The target is a MerR family transcriptional regulator from Nocardia, possibly just one domain of it: MLTLFRRSCHRSLTIARKNLSVPPVAGPGASGSNWDMPDTADGSMTIGEVSELLGVAPSTLRWWERQGLIAPAQRRSGRRLYSRAEIRTLAIIRIWQASGQLSLDDIAVMLAGRDGSLHWHDVVRAKIADCEAQMERLAAAKRYLEFALPCHRDNPVADCPCLAEEVDKYLVERQTSSTR

The starting binder is an antibody Fv: VH: QVQLPESGPRLVKPSETLSLTCSVSGESIDSSRYSWTWIRQHPGKGLEWIGNIYSSGITFYSPSLKTRLTISIDTSKNQFYLRLNSATAADTAVYYCARGGPVYTGAILITYVMDVWGQGTTVTVSS VL: DIVMTQSPLSLPVTPGEPASISCRSSQSLLSSNGNNYLDWYLQKPGQSPQLLIYLASNRASGVPDRFSGSGSGTYFTLKISRVEAEDVGVYYCMQSLRLPYTFGQGTKVEIK

Predicted complex (target, then binder):
């Protein structure tokens, strides 16, 4: 999703599909890049059809609706129906969750964006910062584990002097902080 | 029914921090359905939007107040807060909190509108 | 900042007669999505504001159909087809297209 927010939109969508060979826009029947809504009554799909299309459980679609991300779809014969525009919005929500790891709150702010204000940039910047913080924590965890590998003890809890020193250091530090 | 009572000190000394609480009852603020807003009303100036917050903590502030302003949220208490540092007499106003309800065009969430307002609380900044 | 200008600032009315309030913005409120980001609020005496109209022409829940909004771009109108005594108060327009969101100065509607 880097290029959706840093480069032209059509380029970022291609990258987000992870090297899938999707042909450019073509007439009806082209594989995936020229999606047309299946023939249905009134050009709408049921919740079950959308669930299958997007790979999202019907309960998840109802949850997004309860959380205010989409309006209730028009019902027909007791069934909830989704228009072409609604299906595209549902696909956007799924892409943002899957590729951007955005929360529903993040997505709501991005959907409610304003022309010319770039509100959504603040959401993206915050998420990038979160990702960078996670990468640093994981890198630190990796370094810690790499320093543990030279220990050849069969029972590190009982027998590792490096771990025992680390535990003592931790407990002394906690004790010093508590007495202040 | 949803209610949004405002609370906090009614008199604030100049240079001190103006602090208000909006307590939401009748629904949860731990939801992406709504935005939560502070507005104030000066007798001679009418209504002024201060800023808003989402349950995630994402905030948007009026540029004129941004350097002194913090809006925060505590979903476990169902409350959101206004802090305005370095108060001056110009900050004397009635302060309202409001719920931003979702608005759609077709299926698409396009904005929030302030569909529920608190009763307001008067804050005076004076020696 | 988008400046919102209301006219008139004071509007004495006789119950049963129509009333009209205009609101002008210093910039277009028409978004690329086709919506005008203009809302109307009523503040009755001693009360907090309440939403009447959102996105220029949509009535909020519970608002009587005697209230209607119209307009696009930089000029908007709120109409009351038959004023009732409970309609007195101060009417505000507000734009929500660009931060900071800004209000008009208000129109005080009162019974003659």

Numbering runs sequentially along each chain. Antibody residues are marked VH or VL, and unmarked residues belong to the target. All structures and binding effects described here are computed, and none has been measured.

The site spans a helix end and loop from Glu65 to Ala71, a helical patch around Glu86, and the helix from Leu104 to Ala112, which leads into a loop bearing Arg114 and Asp115 and on to His119. At the start, CDR-H1 lies by Gln67, CDR-H2 faces Asp105 and Val109, CDR-H3 reaches across from Ala71 to Arg114, and VL meets the Arg114 loop. Each round mutates the best design so far, the parent, and is compared with it.

Round 1 is VH Tyr104Arg. The tyrosine hydrogen-bonds to the Gly68 backbone and lies against Gly68, Ile70 and Ala71. Predicted binding is much weaker, and the parent stays. The variant cannot be placed reliably, so there are no new contacts to read, but a flexible, charged side chain is probably a poor substitute for a flat ring on this uncharged loop.

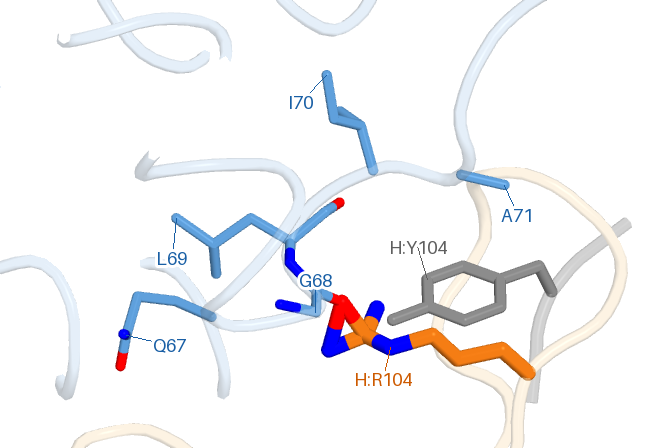
VH Tyr104Arg beside target residues Gln67 to Ala71, with the old side chain in gray, the new one in orange and the target in blue. Here and below, any dashes link polar atoms that lie close in one sampled model; the text follows the consensus of the predictions, so the two can differ.

Round 2 combines VH Ser55Tyr + VH Gly106Asp + VH Ile108Leu + VL Leu97Lys. VH Ser55 hydrogen-bonds to Asp105 and VH Ile108 rests on Thr89, while VH Gly106 only grazes Ala71 and Glu86, and VL Leu97 brushes Arg114 and Asp115. The set weakens predicted binding and is dropped. No dependable complex emerges. An aspartate near Glu86 could be repelled, but no single mutation can be blamed.

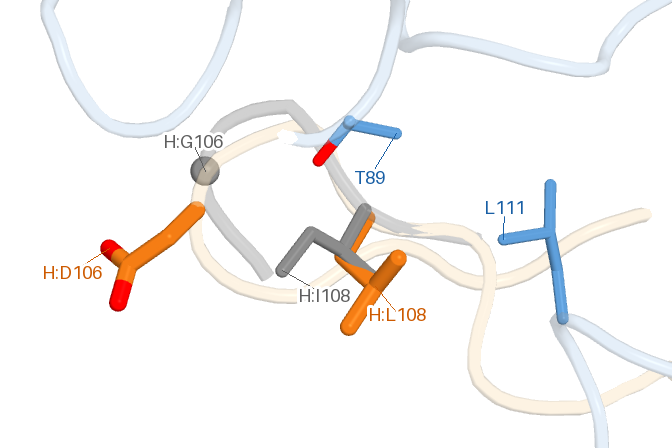
VH Ile108Leu and VH Gly106Asp, shown with target Thr89 and Leu111.

Round 3 makes VH Ala107Pro. The alanine touches Glu86 and shares a backbone hydrogen bond with Ala71. Predicted binding is stronger, and this becomes the parent. Proline keeps both contacts and adds Ile70 and Ala85. Elsewhere, VH Ile108 leaves Thr89, and the hydrogen bonds around Asp105 rearrange, with gains at VH Ser55 and VH Ser56. The ring likely fills a small nonpolar recess and may also stiffen CDR-H3 in a useful shape.

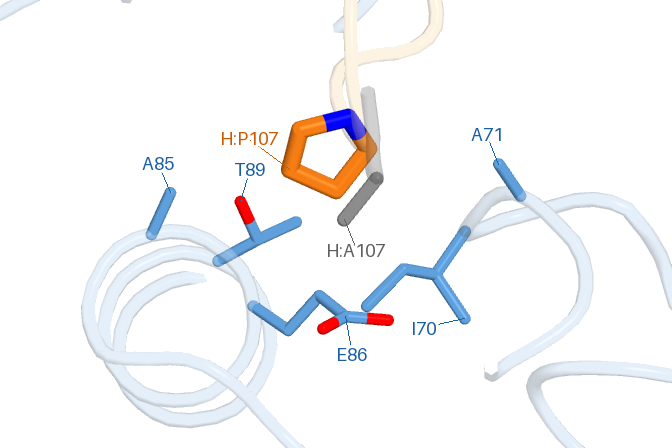
VH Ala107Pro among target Ile70, Ala71, Ala85, Glu86 and Thr89.

In round 4, VH Phe60Arg replaces a ring that sits against Val109 and His119. Predicted binding comes out weaker, so phenylalanine stays. The arginine reaches His119 and hydrogen-bonds to it, but gives up Val109 and brings its charge close to Arg114. Lost hydrophobic contact and repulsion plausibly outweigh the new bond.

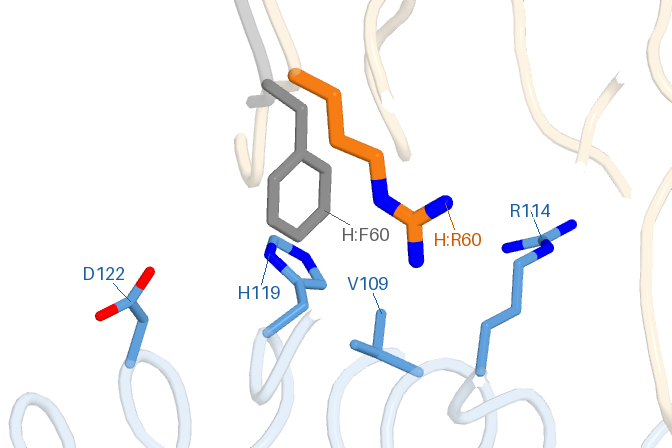
VH Phe60Arg with target Val109, Arg114, His119 and Asp122.

Round 5 tests VH Leu109His, where the leucine nestles against Ala108, Leu111 and Ala112. The result is far weaker predicted binding, and the mutation is discarded. The modelled placement is unreliable, though these neighbours suggest a cause: their side chains offer nothing to the polar nitrogens of an imidazole.

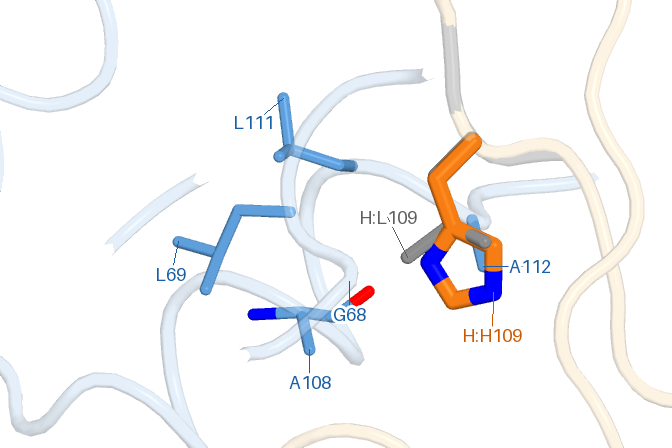
VH Leu109His near target Leu69, Ala108, Leu111 and Ala112.

Round 6 brings VH Ser32Gly + VH Arg33Gly + VH Ile110Leu + VL Arg98Ser. VH Ser32 hydrogen-bonds to Gln67 and Asp105 and touches Leu104. VH Arg33 bonds to the backbones of Glu65 and Gln67 and lies along Gln67 and Gly68. VH Ile110 skims Ala112, and VL Arg98 contacts Gly116. Predicted binding falls sharply, leaving the parent in place. There is no trustworthy pose to inspect. Adjacent glycines would strip side-chain contacts from CDR-H1 and might loosen it, but the other mutations may contribute too.

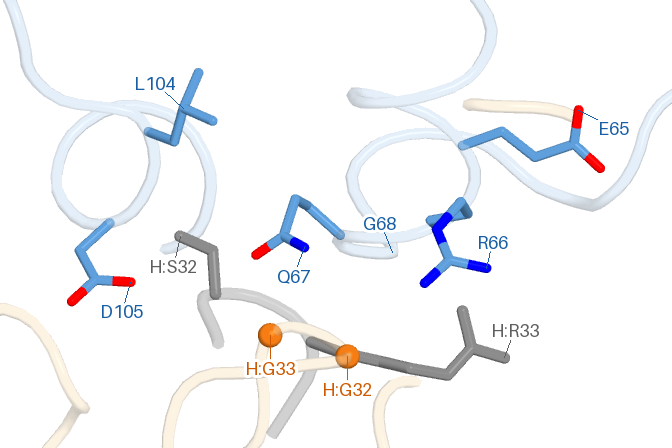
VH Ser32Gly and VH Arg33Gly, laid onto the parent's pose, with target Glu65 to Gly68, Leu104 and Asp105.

Round 7 is VH Ser55Arg + VH Ile110Val + VL Leu97Phe + VL Arg98Ile. VH Ser55 hydrogen-bonds to Asp105 through both backbone and side chain, and VL Arg98 rests on Gly116. VH Ile110 is in light contact with Ala112, as VL Leu97 is with Arg114, Asp115 and Ser117. Together they strengthen predicted binding, and the whole set is carried forward.

VH Arg55 now forms a salt bridge with Asp105, VL Phe97 settles against Arg114 and Gly116, VL Ile98 keeps the Gly116 contact, and VH Val110 stays peripheral. Hydrogen bonds from VH Ser56 to Asp105 and from VL Tyr101 to Arg114 are lost, as is the contact of VH Leu109 with Ala112. The charge pair and the ring beside an arginine are both reasonable sources of the gain, but the credit belongs to the group.

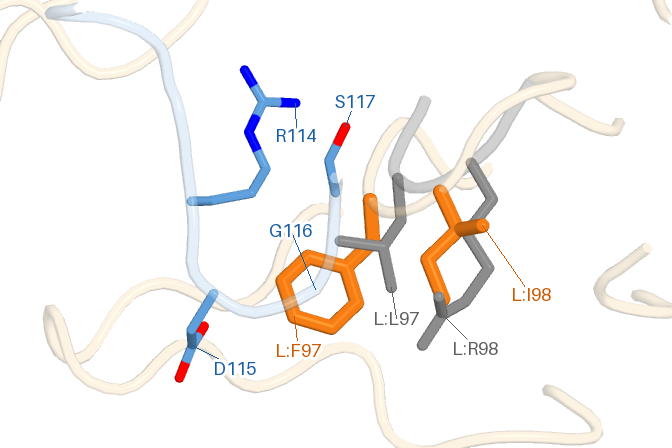
VL Leu97Phe and VL Arg98Ile along the target loop from Arg114 to Ser117.

Round 8, VH Pro107Ala, restores the starting residue in place of the proline that contacts Ile70, Ala85 and Glu86 and bonds to the Ala71 backbone. Predicted binding weakens, and proline is retained. Alanine keeps the Ala71 bond and even adds a backbone hydrogen bond to Glu86, but it no longer reaches Ile70 or Ala85, and VH Ser32 loses its Leu104 contact and its bond to Asp105. Proline is thus preferred in both backgrounds, probably for its fit and rigidity.

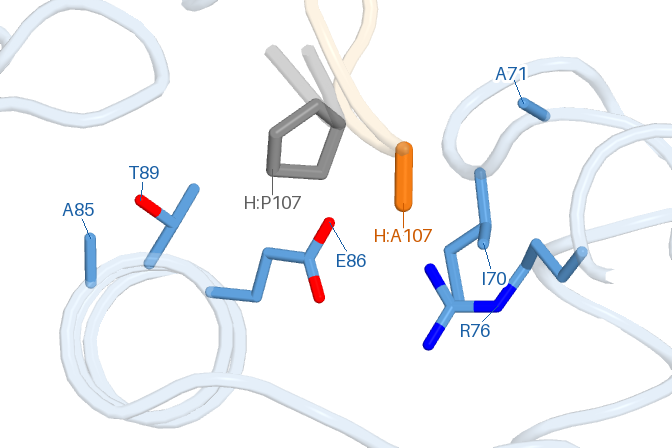
VH Pro107Ala with target Ile70, Ala71, Ala85 and Glu86.

Round 9 makes VH Leu109Tyr, at a leucine now touching Ala108 and Leu111. This gives weaker predicted binding and is not kept. Tyrosine holds both contacts and adds Leu69, but amid other rearrangements VH Arg55 loses its salt bridge and VH Pro107 comes away from Ile70. The larger ring seems to be accommodated at the expense of the fit elsewhere.

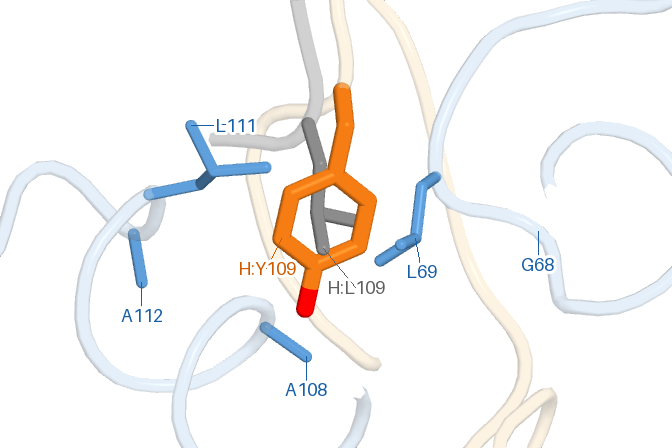
VH Leu109Tyr beside target Leu69, Ala108, Leu111 and Ala112.

Round 10 combines VH Ser31Ala + VH Ile58Phe + VH Tyr112Arg + VL Tyr37Pro. VH Ser31 lightly touches Gln67 and Asp105, VH Ile58 lies against Asp105, Asp106 and Val123, VH Tyr112 covers Ala112, and VL Tyr37 leans on Arg114. Predicted binding is much weaker, so the parent stands. With no credible pose, the cause stays open. Losing the tyrosine contacts could matter, as could a proline distorting CDR-L1.

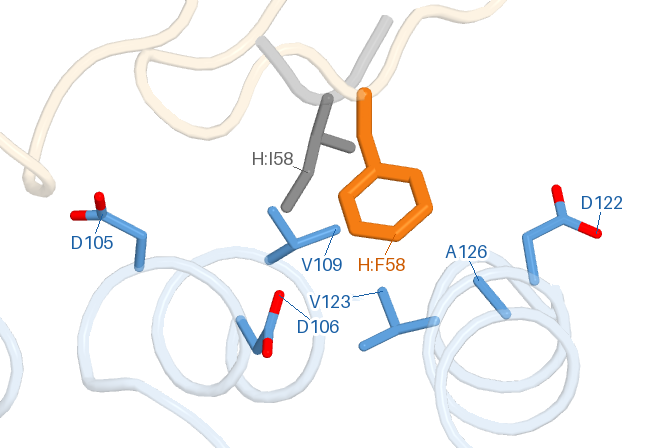
VH Ile58Phe with target Asp105, Asp106, Val109 and Val123.

In round 11, VL Tyr37Leu changes just the tyrosine that leans on Arg114. Predicted binding is weaker, and tyrosine remains. Leucine still touches Arg114 and VL Tyr101 regains its hydrogen bond there, but VL Phe97 loses its contact with the arginine. Aromatic faces can interact favorably with a guanidinium group, which may be what leucine lacks.

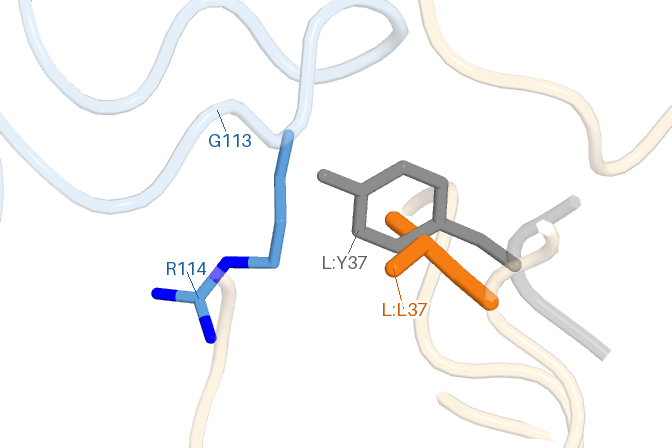
VL Tyr37Leu next to target Gly113 and Arg114.

Round 12 introduces VH Ser56Gly + VH Pro107Asp + VH Leu109Val + VL Ser96Thr. The backbones of VH Ser56 and VL Ser96 hydrogen-bond to Asp105 and Arg114, respectively. VH Pro107 sits among Ile70, Ala71, Ala85 and Glu86, and VH Leu109 meets Ala108 and Leu111. A large drop in predicted binding rules the set out. The complex is too uncertain to interpret. Aspartate beside Glu86 and a valine too short for the leucine's patch are both suspects, though neither is tested alone.

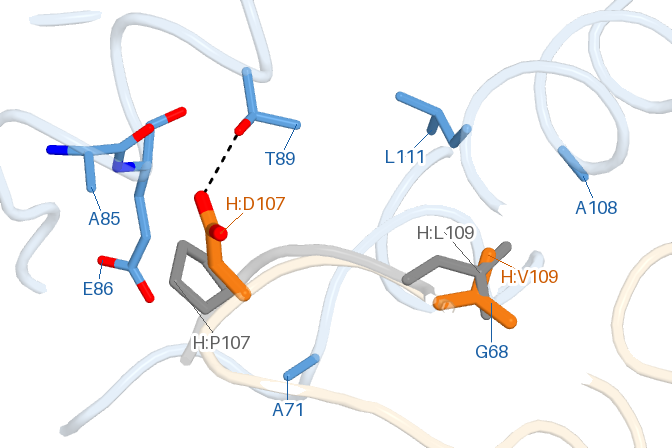
VH Pro107Asp and VH Leu109Val with target Ala71, Ala85, Glu86, Ala108 and Leu111.

Round 13 is VH Leu109Gln, again replacing the side chain against Ala108 and Leu111. Predicted binding is far weaker, and leucine stays. No reliable pose is found. Glutamine is close to leucine in size, so polarity is the likely problem, as with histidine. Tyrosine, with its broad nonpolar ring, costs less than either.

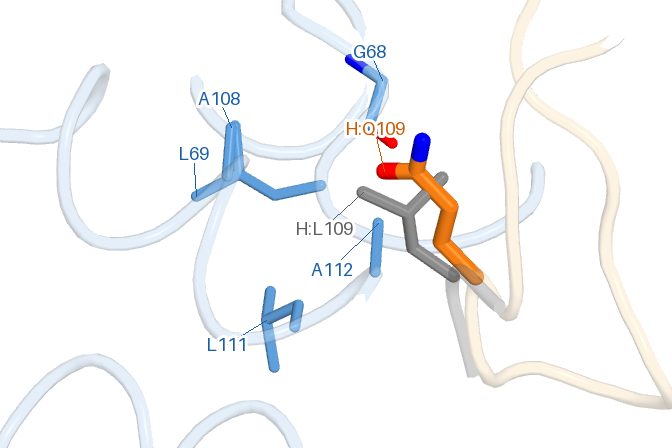
VH Leu109Gln near target Leu69, Ala108, Leu111 and Ala112.

Round 14 tries VH Val110Leu, where the valine only brushes Ala112 and Arg114. The variant has weaker predicted binding and is set aside. Leucine makes the same faint contacts, so the interface offers no explanation.

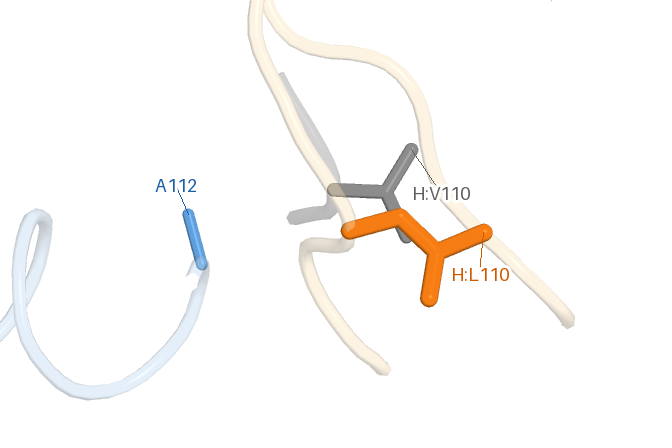
VH Val110Leu beside target Ala112.

Round 15 makes VH Tyr54Arg, replacing a ring that rests on Val109. Predicted binding is stronger, and the variant becomes the parent. VH Arg54 lies against Asp105 and takes over the salt bridge from VH Arg55, while VH Ser56 recovers a hydrogen bond to the same aspartate. Since the bridge only changes hands, the gain may reflect a better approach to the carboxylate, one that leaves room for the serine.

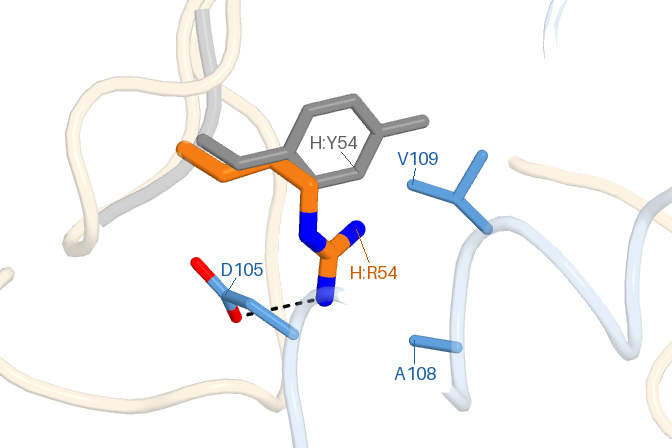
VH Tyr54Arg with target Asp105, Ala108 and Val109.

Round 16 combines VH Arg33Asn + VH Pro102Gly + VL Ser96Leu + VL Leu99Phe. VH Arg33 bonds to the Glu65 and Gln67 backbones and lies along Gln67 and Gly68, and VH Pro102 grazes Gly68. VL Ser96 bonds to Arg114 through its backbone, and VL Leu99 touches His119. Predicted binding is much weaker, and the parent is kept.

VH Asn33 retains Gln67 and bonds to the Arg66 and Gly68 backbones instead of Glu65, VH Gly102 makes no consistent contact, and both VL positions keep their partners. However, the Fv shifts on the target, separating VH Ser31 from Gln67, VH Ile58 from Asp105 and VH Phe60 from Val109. That movement probably explains the loss, but it cannot be traced to one mutation.

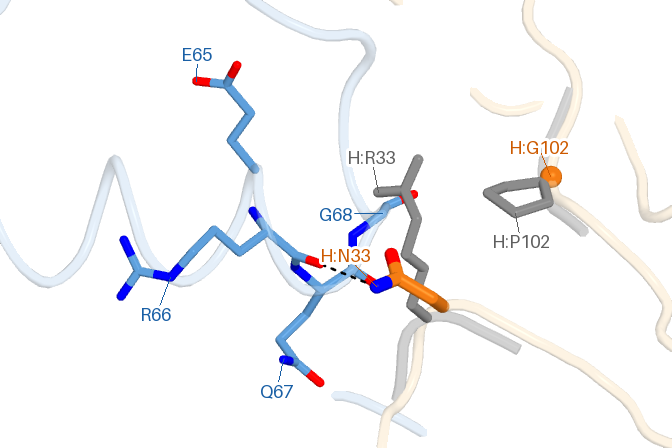
VH Arg33Asn and VH Pro102Gly with target Glu65 to Gly68.

The best design overall comes from round 15 and carries VH Tyr54Arg + VH Ser55Arg + VH Ala107Pro + VH Ile110Val + VL Leu97Phe + VL Arg98Ile. Its predicted binding is much stronger than that of the starting Fv, and its interface is modelled with confidence.

Its sequence is: VH: QVQLPESGPRLVKPSETLSLTCSVSGESIDSSRYSWTWIRQHPGKGLEWIGNIRRSGITFYSPSLKTRLTISIDTSKNQFYLRLNSATAADTAVYYCARGGPVYTGPILVTYVMDVWGQGTTVTVSS VL: DIVMTQSPLSLPVTPGEPASISCRSSQSLLSSNGNNYLDWYLQKPGQSPQLLIYLASNRASGVPDRFSGSGSGTYFTLKISRVEAEDVGVYYCMQSFILPYTFGQGTKVEIK

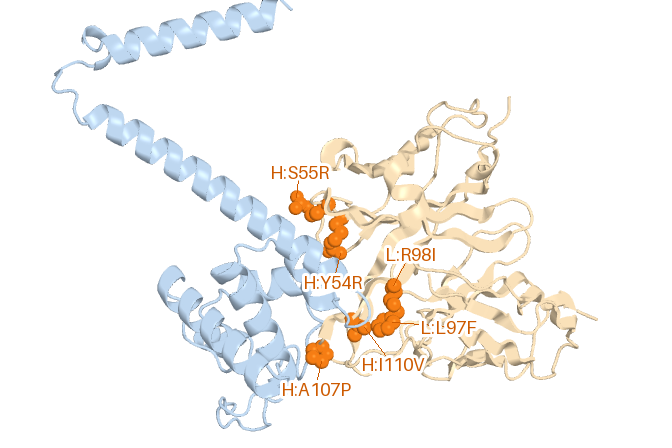
The final complex, with the target in pale blue, the binder in pale orange and the side chains that differ from the start as orange spheres.

For this target, the predictions favor a CDR-H3 with a closely fitted, largely nonpolar face: tyrosine at VH 104 over Gly68 to Ala71, proline at VH 107 against Ile70 and Ala85, and leucine at VH 109 on Ala108 and Leu111. At Asp105 they favor arginine at VH 54, supported by hydrogen bonds from VH 32, 55 and 56. Phenylalanine at VH 60 suits Val109 and His119, and tyrosine at VL 37 suits Arg114. VL Phe97 and the CDR-H1 hydrogen bonds to Glu65 and Gln67 are also part of the best interface, although their positions were changed only in groups.

The predictions argue against polar or bulkier residues at VH 109, leucine at VH 110 or VL 37, and arginine at VH 60 or VH 104. Positive charge appears to help where it meets Asp105, and to hurt where it replaces a well-seated ring near Arg114 or on the Gly68 loop.